Side-chain changes in a minibinder against a STAS domain protein

The target is a STAS domain-containing protein from Candidatus Marinimicrobia, possibly one domain of it: MDFFSRFYGDTLIFKPKNVLLDDLGTLRFKRELMMALGKGEIKTIIINLSTVKMQDSTGLGALLFARRYTLGKEGECVLVFPPPKVMNQLKQSKLTGSFRIIDKDEEYQALKKELEESLNIPEPLEEEEELEELEEEEDNGQGKLIYNGITEPAVPNDDDFTFEE

The starting design is a helical minibinder of 65 residues: SEAELRARANRKLLRMIRVLQRNFDKFSNAERTKRVHRLRKHAAKYGATEELQDMTLELMDRVYQ

Co-folded model of the target and the binder:
């Protein structure tokens, strides 16, 4: 796979492996990141850029996508080992201050050690259970009891997953 | 079979996407965020097609601007 993901509680380490962030690579990055984010309850994203290639500012869209997500979760987006071409694009677009950047192995290893020590902290997973519950309603396939959630006065019909058409 | 389950899951994902698309302006930001969260979870769990991933990305971009 061209993308590696590792989960540490609410932190995701995401590593593109020899990916060029042109138009297609940026789209693939965003897809893979979105899919990884859907597997956990993530607030902080650490992107290992050590083998990423970037020819122009197109790939910054991938990094900004990750940052916008983390801002919505009150977390942070950390860039690890950005190559010179990536750093140049960040500087030209005045985005170096928008990310926490780690370019020293000692600092990265310390961060990973902190994350590994946090693995023993229990995580509430209620939102994932809620999503599975909704899927079971649709996957029945037998057309059995359909719950639009309609109790009589207060429930808008169009807000439910059930389609009338 | 695994293919049938994935196909059912993708049909459900499409329905969820279309509800959010049709009613985007009617929903609050909090509701949009909840629904996009559900879309991501569903897409990841059942392996959404690339087309459905792209539709989900578009909605995520709209919500997190």
């Amino acid at each position: 796979m061209d993308f590696f993901s590792r989960f540490y509680g609410d932190t995701l380490i995401f590593k593109p492996k020899n990916v060029l962030l042109d138009d297609l690579g940026t789209l693939r990055f965003k897809r893979e990141l979105m899919m990884a984010l859907g597997k956990g309850e993530i607030k902080t994203i650490i992107i290992n850029l050590s083998t990423v290639k970037m020819q122009d500012s197109t790939g910054l869209g991938a990094l900004l996508f990750a940052r916008r997500y983390t801002l919505g979760k009150e977390g942070e987006c950390v860039l690890v080992f950005p190559p010179p071409k990536v750093m140049n694009q960040l500087k030209q677009s005045k985005l170096t201050g928008s990310f926490r950047i780690i370019d020293k192995d000692e600092e990265y290893q310390a961060l990973k050690k902190e994350l590994e020590e946090s693995l023993n902290i229990p995580e509430p997973l209620e939102e994932e259970e809620e999503l599975e519950e909704l899927e079971e309603e649709e996957d029945n396939g037998q057309g059995k009891l359909i719950y639009n959630g309609i109790t009589e006065p207060a429930v808008p019909n169009d807000d439910d997953f059930t389609f009338e058409e | 079979s695994e293919a049938e389950l994935r196909a059912r899951a993708n049909r459900k994902l499409l329905r969820m996407i279309r509800v959010l698309q049709r009613n985007f302006d009617k929903f609050s930001n909090a509701e949009r965020t909840k629904r996009v969260h559900r879309l991501r979870k569903h897409a990841a769990k059942y392996g959404a097609t690339e087309e459905l991933q792209d539709m989900t990305l578009e909605l995520m971009d709209r919500v997190y601007q």

The site centers on two helical stretches of the target. One presents K30, R31, M34, M35 and G38, followed by a loop bearing E41, and the other presents F65, R68 and Y69. The binder's third helix lies across the methionines and F65, while its second helix reaches G38 and E41. Nothing here is measured in an experiment; all structures and binding effects are computed. Each step compares one binder substitution with the reference, the best design so far.

Step 1. We begin with T56I, in the binder's third helix, where threonine rests against the target's M34. The variant is predicted to bind much more tightly and becomes the reference. Isoleucine keeps that contact while the pose shifts: binder Y64 gains the target's G72, and binder M60 leaves Y69. Exchanging a hydroxyl for hydrocarbon probably suits the nonpolar methionine.

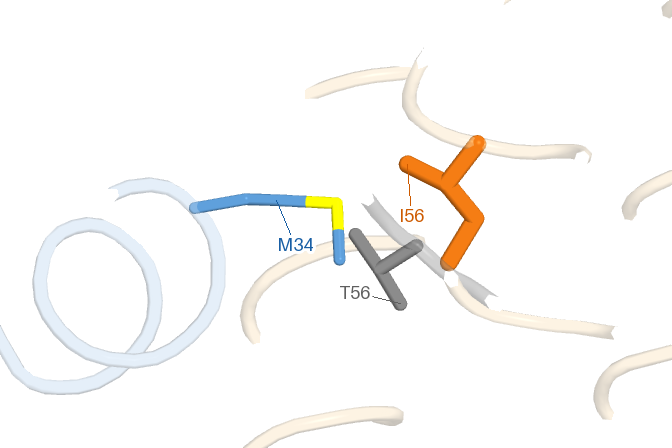
T56I beside target M34, with the old side chain gray, the new one orange and target residues blue. Here and below, any dashes link polar atoms that lie close in one sampled model; the discussion ignores those that don't recur across predictions.

Step 2. A44I changes a second-helix alanine that sits against the target's G38. Predicted affinity is far lower, and no reliable bound arrangement emerges. Glycine lets a neighboring helix come very close, so there is probably no room for a branched side chain.

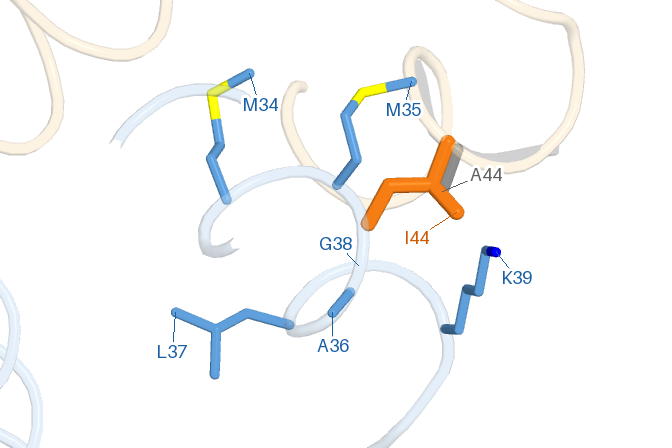
A44I overlaid on the earlier pose, near target M34 through K39.

Step 3. Back on the third helix, Q53F replaces a glutamine lying against the target's M34 and M35. This is computed to be strongly unfavorable, and the binder cannot be placed with confidence. Methionines often welcome aromatic rings, but a rigid ring may not fit where flexible glutamine does.

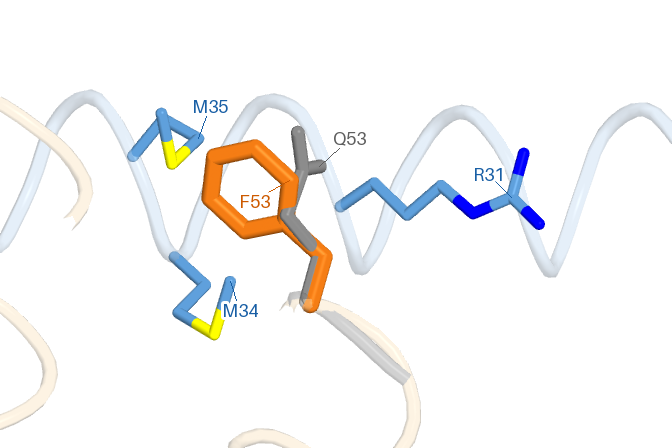
Q53F overlaid on the earlier pose, with target R31, M34 and M35.

Step 4. R15L alters the first helix, at an arginine with no consistent target contact in the reference. The variant is predicted to bind much more weakly. The pose moves, and leucine finds no lasting partner either, so the contacts leave this loss unexplained.

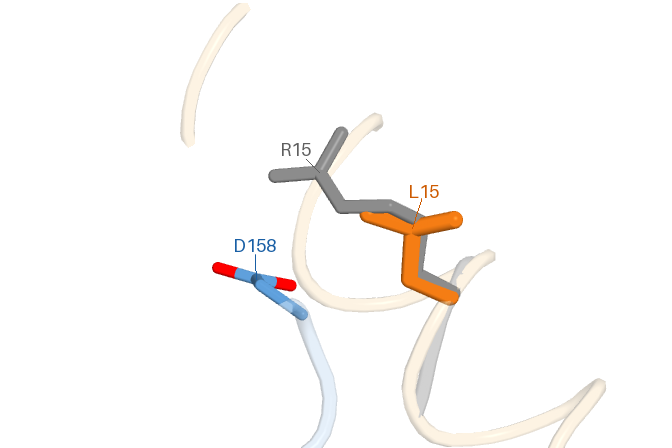
R15L and target D158, with the old binder superposed on the new pose.

Step 5. With K34I we change a second-helix lysine that also lacks a regular partner on the target. Predicted affinity is lower. The binder shifts, but isoleucine makes no stable contact, and the interface offers no clear reason for the decline.

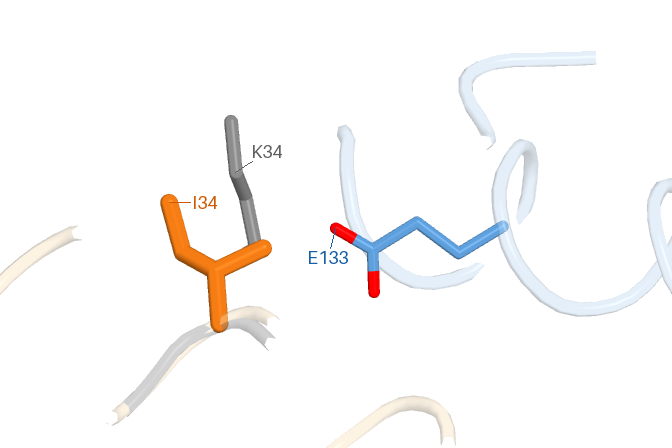
K34I and target E133, with the old binder superposed on the new pose.

Step 6. Now take L57A, where the third-helix leucine nestles among the target's K30, R31, M34 and F65. The substitution is computed to be highly unfavorable, leaving the binding mode uncertain. A lone methyl group presumably cannot fill the space between M34, F65 and the hydrocarbon stems of the two basic residues.

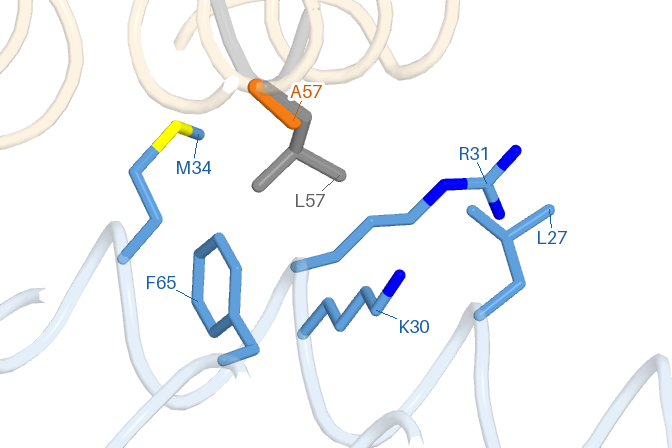
L57A overlaid on the earlier pose, among target L27, K30, R31, M34 and F65.

Step 7. Y64F removes the hydroxyl from a tyrosine in the binder's terminal loop, which lies against the target's R68, Y69 and G72. Predicted affinity falls sharply. In the shifted pose, phenylalanine only grazes R68. The hydroxyl may help hold the ring in place, although no specific hydrogen bond is evident.

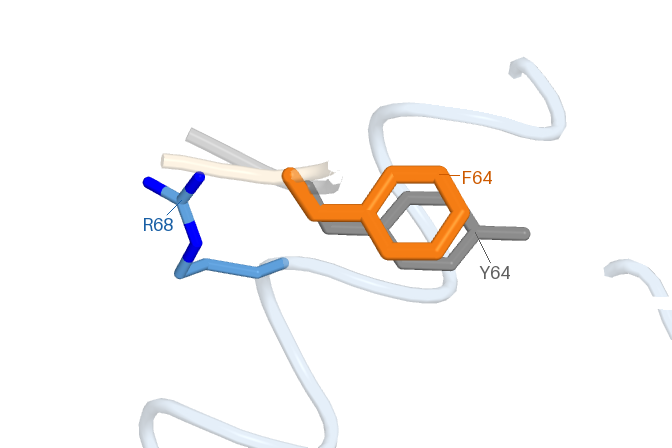
Y64F and target R68, with the old binder superposed on the new pose.

Step 8. E50K reverses the charge of a third-helix glutamate that leans on the target's R31 and forms a salt bridge with it. The design is predicted to bind far more weakly, and no convincing complex forms in the model. The lost charge pairing is the likely cause, perhaps compounded by repulsion between lysine and arginine.

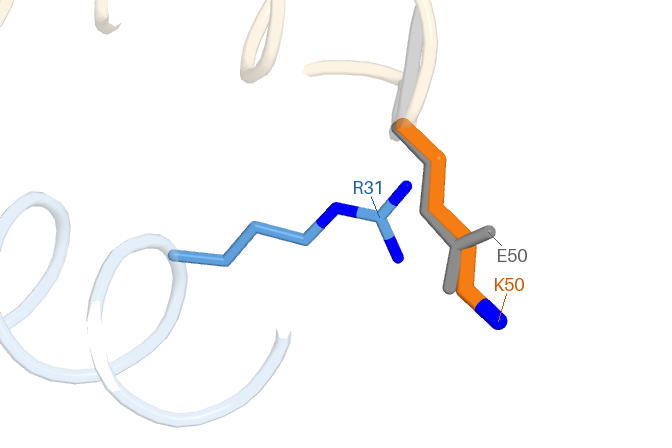
E50K overlaid on the earlier pose, beside target R31.

Step 9. Q53A shortens the glutamine that covers the target's M34 and M35. Predicted affinity is much lower, with no dependable pose. Alanine probably leaves the methionines uncovered. Together with step 3, this suggests that the position needs glutamine's particular reach and flexibility, or its polar tip.

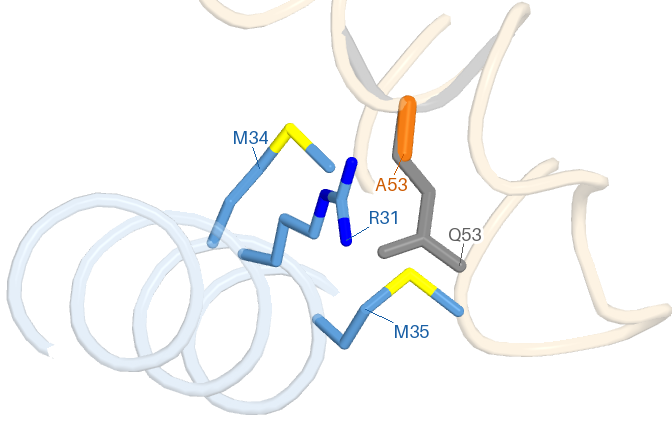
Q53A overlaid on the earlier pose, with target R31, M34 and M35.

Step 10. In the second helix, K41R replaces a lysine that forms a salt bridge with the target's E41. Although the charge is preserved, the change is computed to be very unfavorable. Arginine only brushes G38 and E41, the pose shifts, and binder Y64 loses the target's G72. The larger group may disturb the seating of the whole binder.

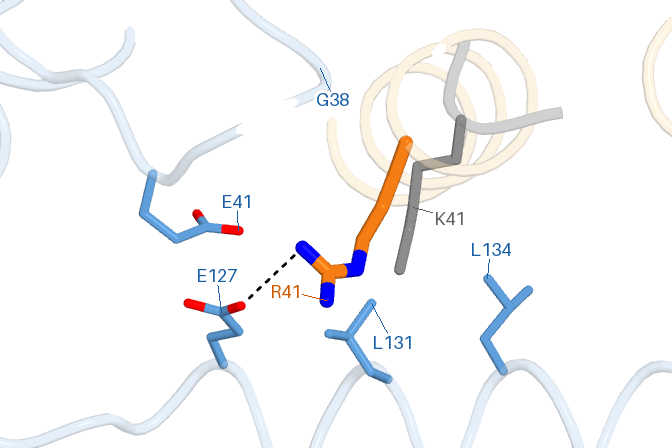
K41R with target G38, E41, E127, L131 and L134.

Step 11. R35L changes a second-helix arginine that has no persistent contact with the target. Predicted affinity is about the same, and the reference stays. The pose adjusts and leucine meets the target's Y147, but this contact outside the main site apparently adds little.

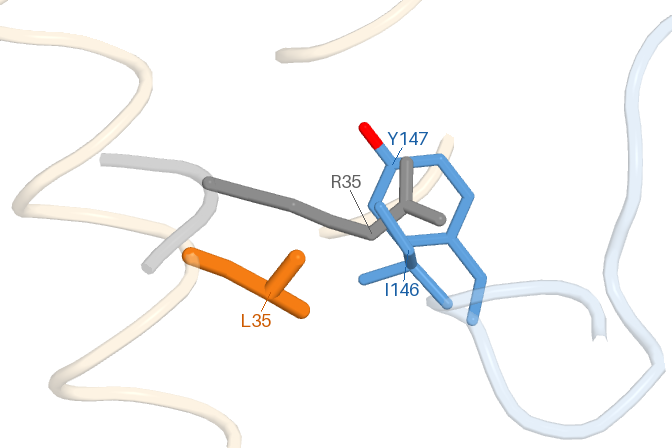
R35L with target I146 and Y147.

Step 12. E50F puts an aromatic ring in place of the glutamate paired with the target's R31. The variant is predicted to bind much more weakly, and its placement is unresolved. A ring can stack against arginine, yet both replacements at position 50 remove the acid, which points to the salt bridge as the important feature.

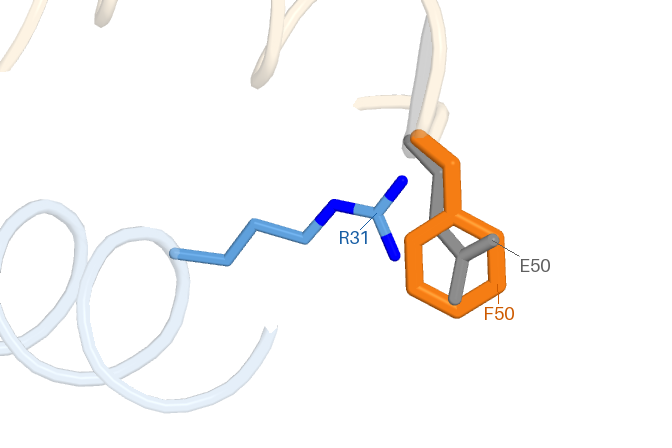
E50F overlaid on the earlier pose, beside target R31.

Step 13. L57I swaps the leucine among the target's K30, R31, M34 and F65 for its isomer. This is computed to be favorable, and the design, now carrying T56I and L57I, becomes the reference. Isoleucine touches the same residues in a shifted pose. It keeps the bulk that alanine lacks, and its branching nearer the backbone may fit this hollow more closely.

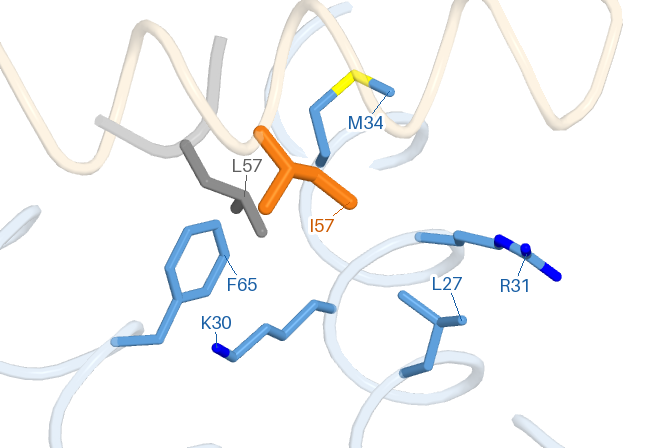
L57I among target L27, K30, R31, M34 and F65.

Step 14. V19N makes a first-helix valine polar, where it rests on F161 near the target's C terminus. Predicted affinity is essentially unchanged, so we keep valine. The pose moves and asparagine holds no regular contact, suggesting that the valine's contact with F161 contributes little.

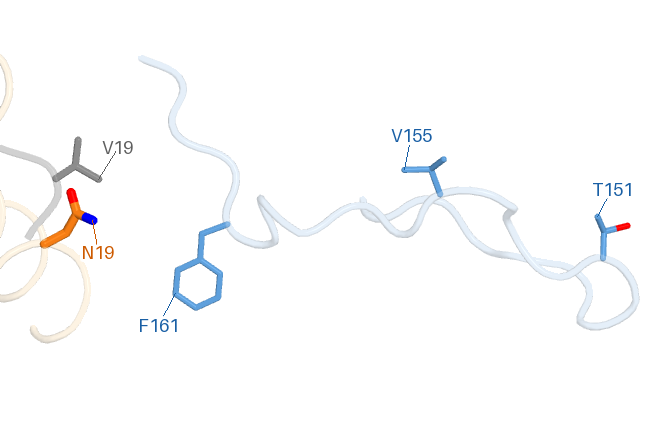
V19N with target T151, V155 and F161.

Step 15. D54F replaces the third-helix aspartate that also forms a salt bridge with the target's R31. The substitution is computed to be strongly unfavorable, and no trustworthy pose results. As at position 50, losing the acid probably matters, though crowding by the ring could contribute.

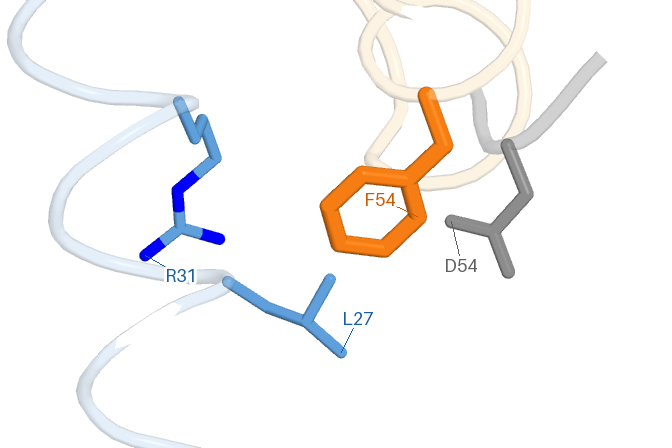
D54F with target L27 and R31.

Step 16. M60Y changes a third-helix methionine that lies against the target's M34 and F65. Predicted affinity is far lower, and the model settles on no clear complex. Methionine can bend to fit a nonpolar gap, whereas tyrosine may be too broad or may bury its hydroxyl without a partner.

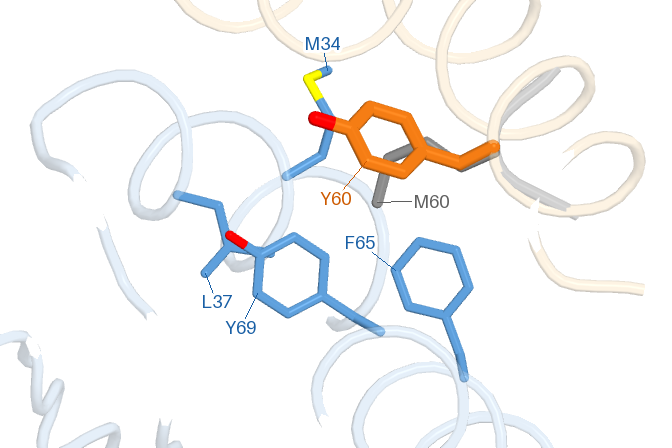
M60Y overlaid on the earlier pose, with target M34, L37, F65 and Y69.

Step 17. K12I alters a first-helix lysine with no sustained target contact. The variant is predicted to bind about as tightly as the reference and is not carried forward. Despite a shift in pose, isoleucine also stays unengaged, as we might expect outside the interface.

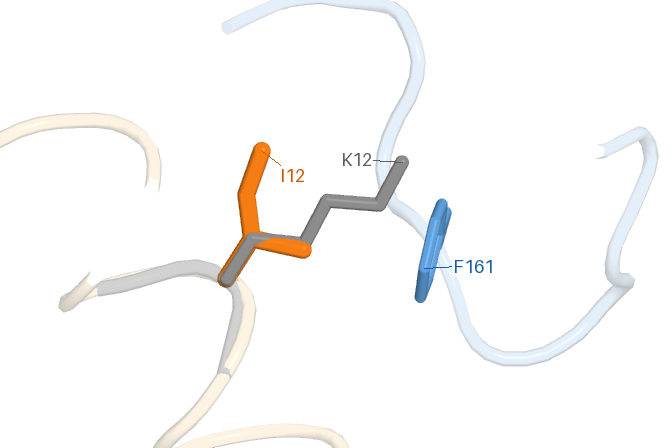
K12I and target F161, with the old binder superposed on the new pose.

Step 18. K41H revisits the second-helix lysine, which in the current reference only skims the target's G38 and E41. The change is computed to be roughly neutral, and lysine stays. Histidine lightly touches G38, the pose shifts, and binder M16 picks up the target's F163. With the salt bridge already absent, there may be little to lose, and histidine is shorter than the arginine of step 10.

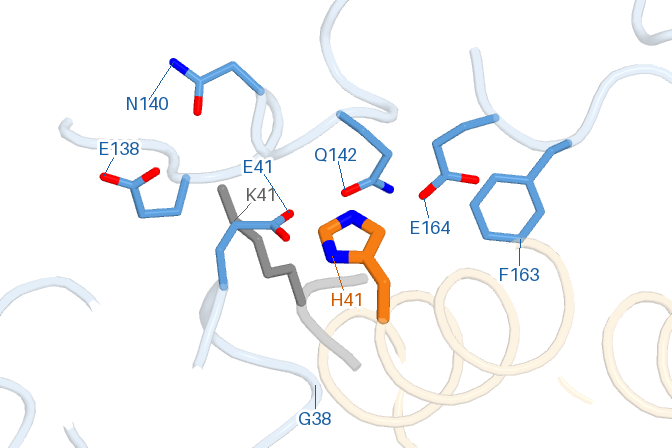
K41H with target G38, E41, E138, N140, Q142, F163 and E164.

The best design carries T56I and L57I. It has a confidently modelled interface and is predicted to bind much more tightly than the start.

Its sequence is: SEAELRARANRKLLRMIRVLQRNFDKFSNAERTKRVHRLRKHAAKYGATEELQDMIIELMDRVYQ

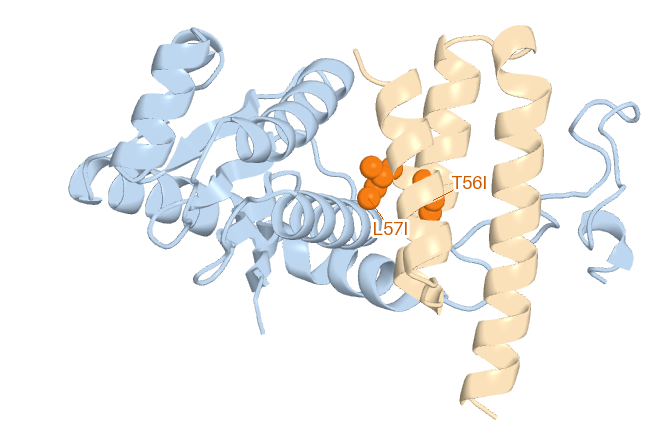
The final complex, with the target pale blue, the binder pale orange and the substituted side chains as orange spheres.

So what does this target want? Above all, the predictions favor a closely fitted nonpolar face on the binder's third helix, with isoleucine at 56 and 57 and methionine at 60 covering the target's M34 and F65. Around it, they favor binder Q53 over the target's methionines, acids at 50 and 54 facing R31, a small residue at 44 opposite G38, and tyrosine at 64 against R68, Y69 and G72. Binder H37 also hydrogen-bonds to the target's E41, and binder D61 now pairs with R68 instead of K30, but neither position is tested.

The predictions argue against aromatic rings at binder positions 50, 53, 54 and 60, alanine at 53 or 57, a positive charge at 50, arginine at 41, and removing the hydroxyl at 64. They also favor keeping binder R15 and K34 over the nonpolar replacements tried. R15 reaches the target's F161 and E164 in the final model, though it has no such steady contacts when tested. At binder positions 12, 19 and 35, the substitutions tried make little difference to predicted affinity.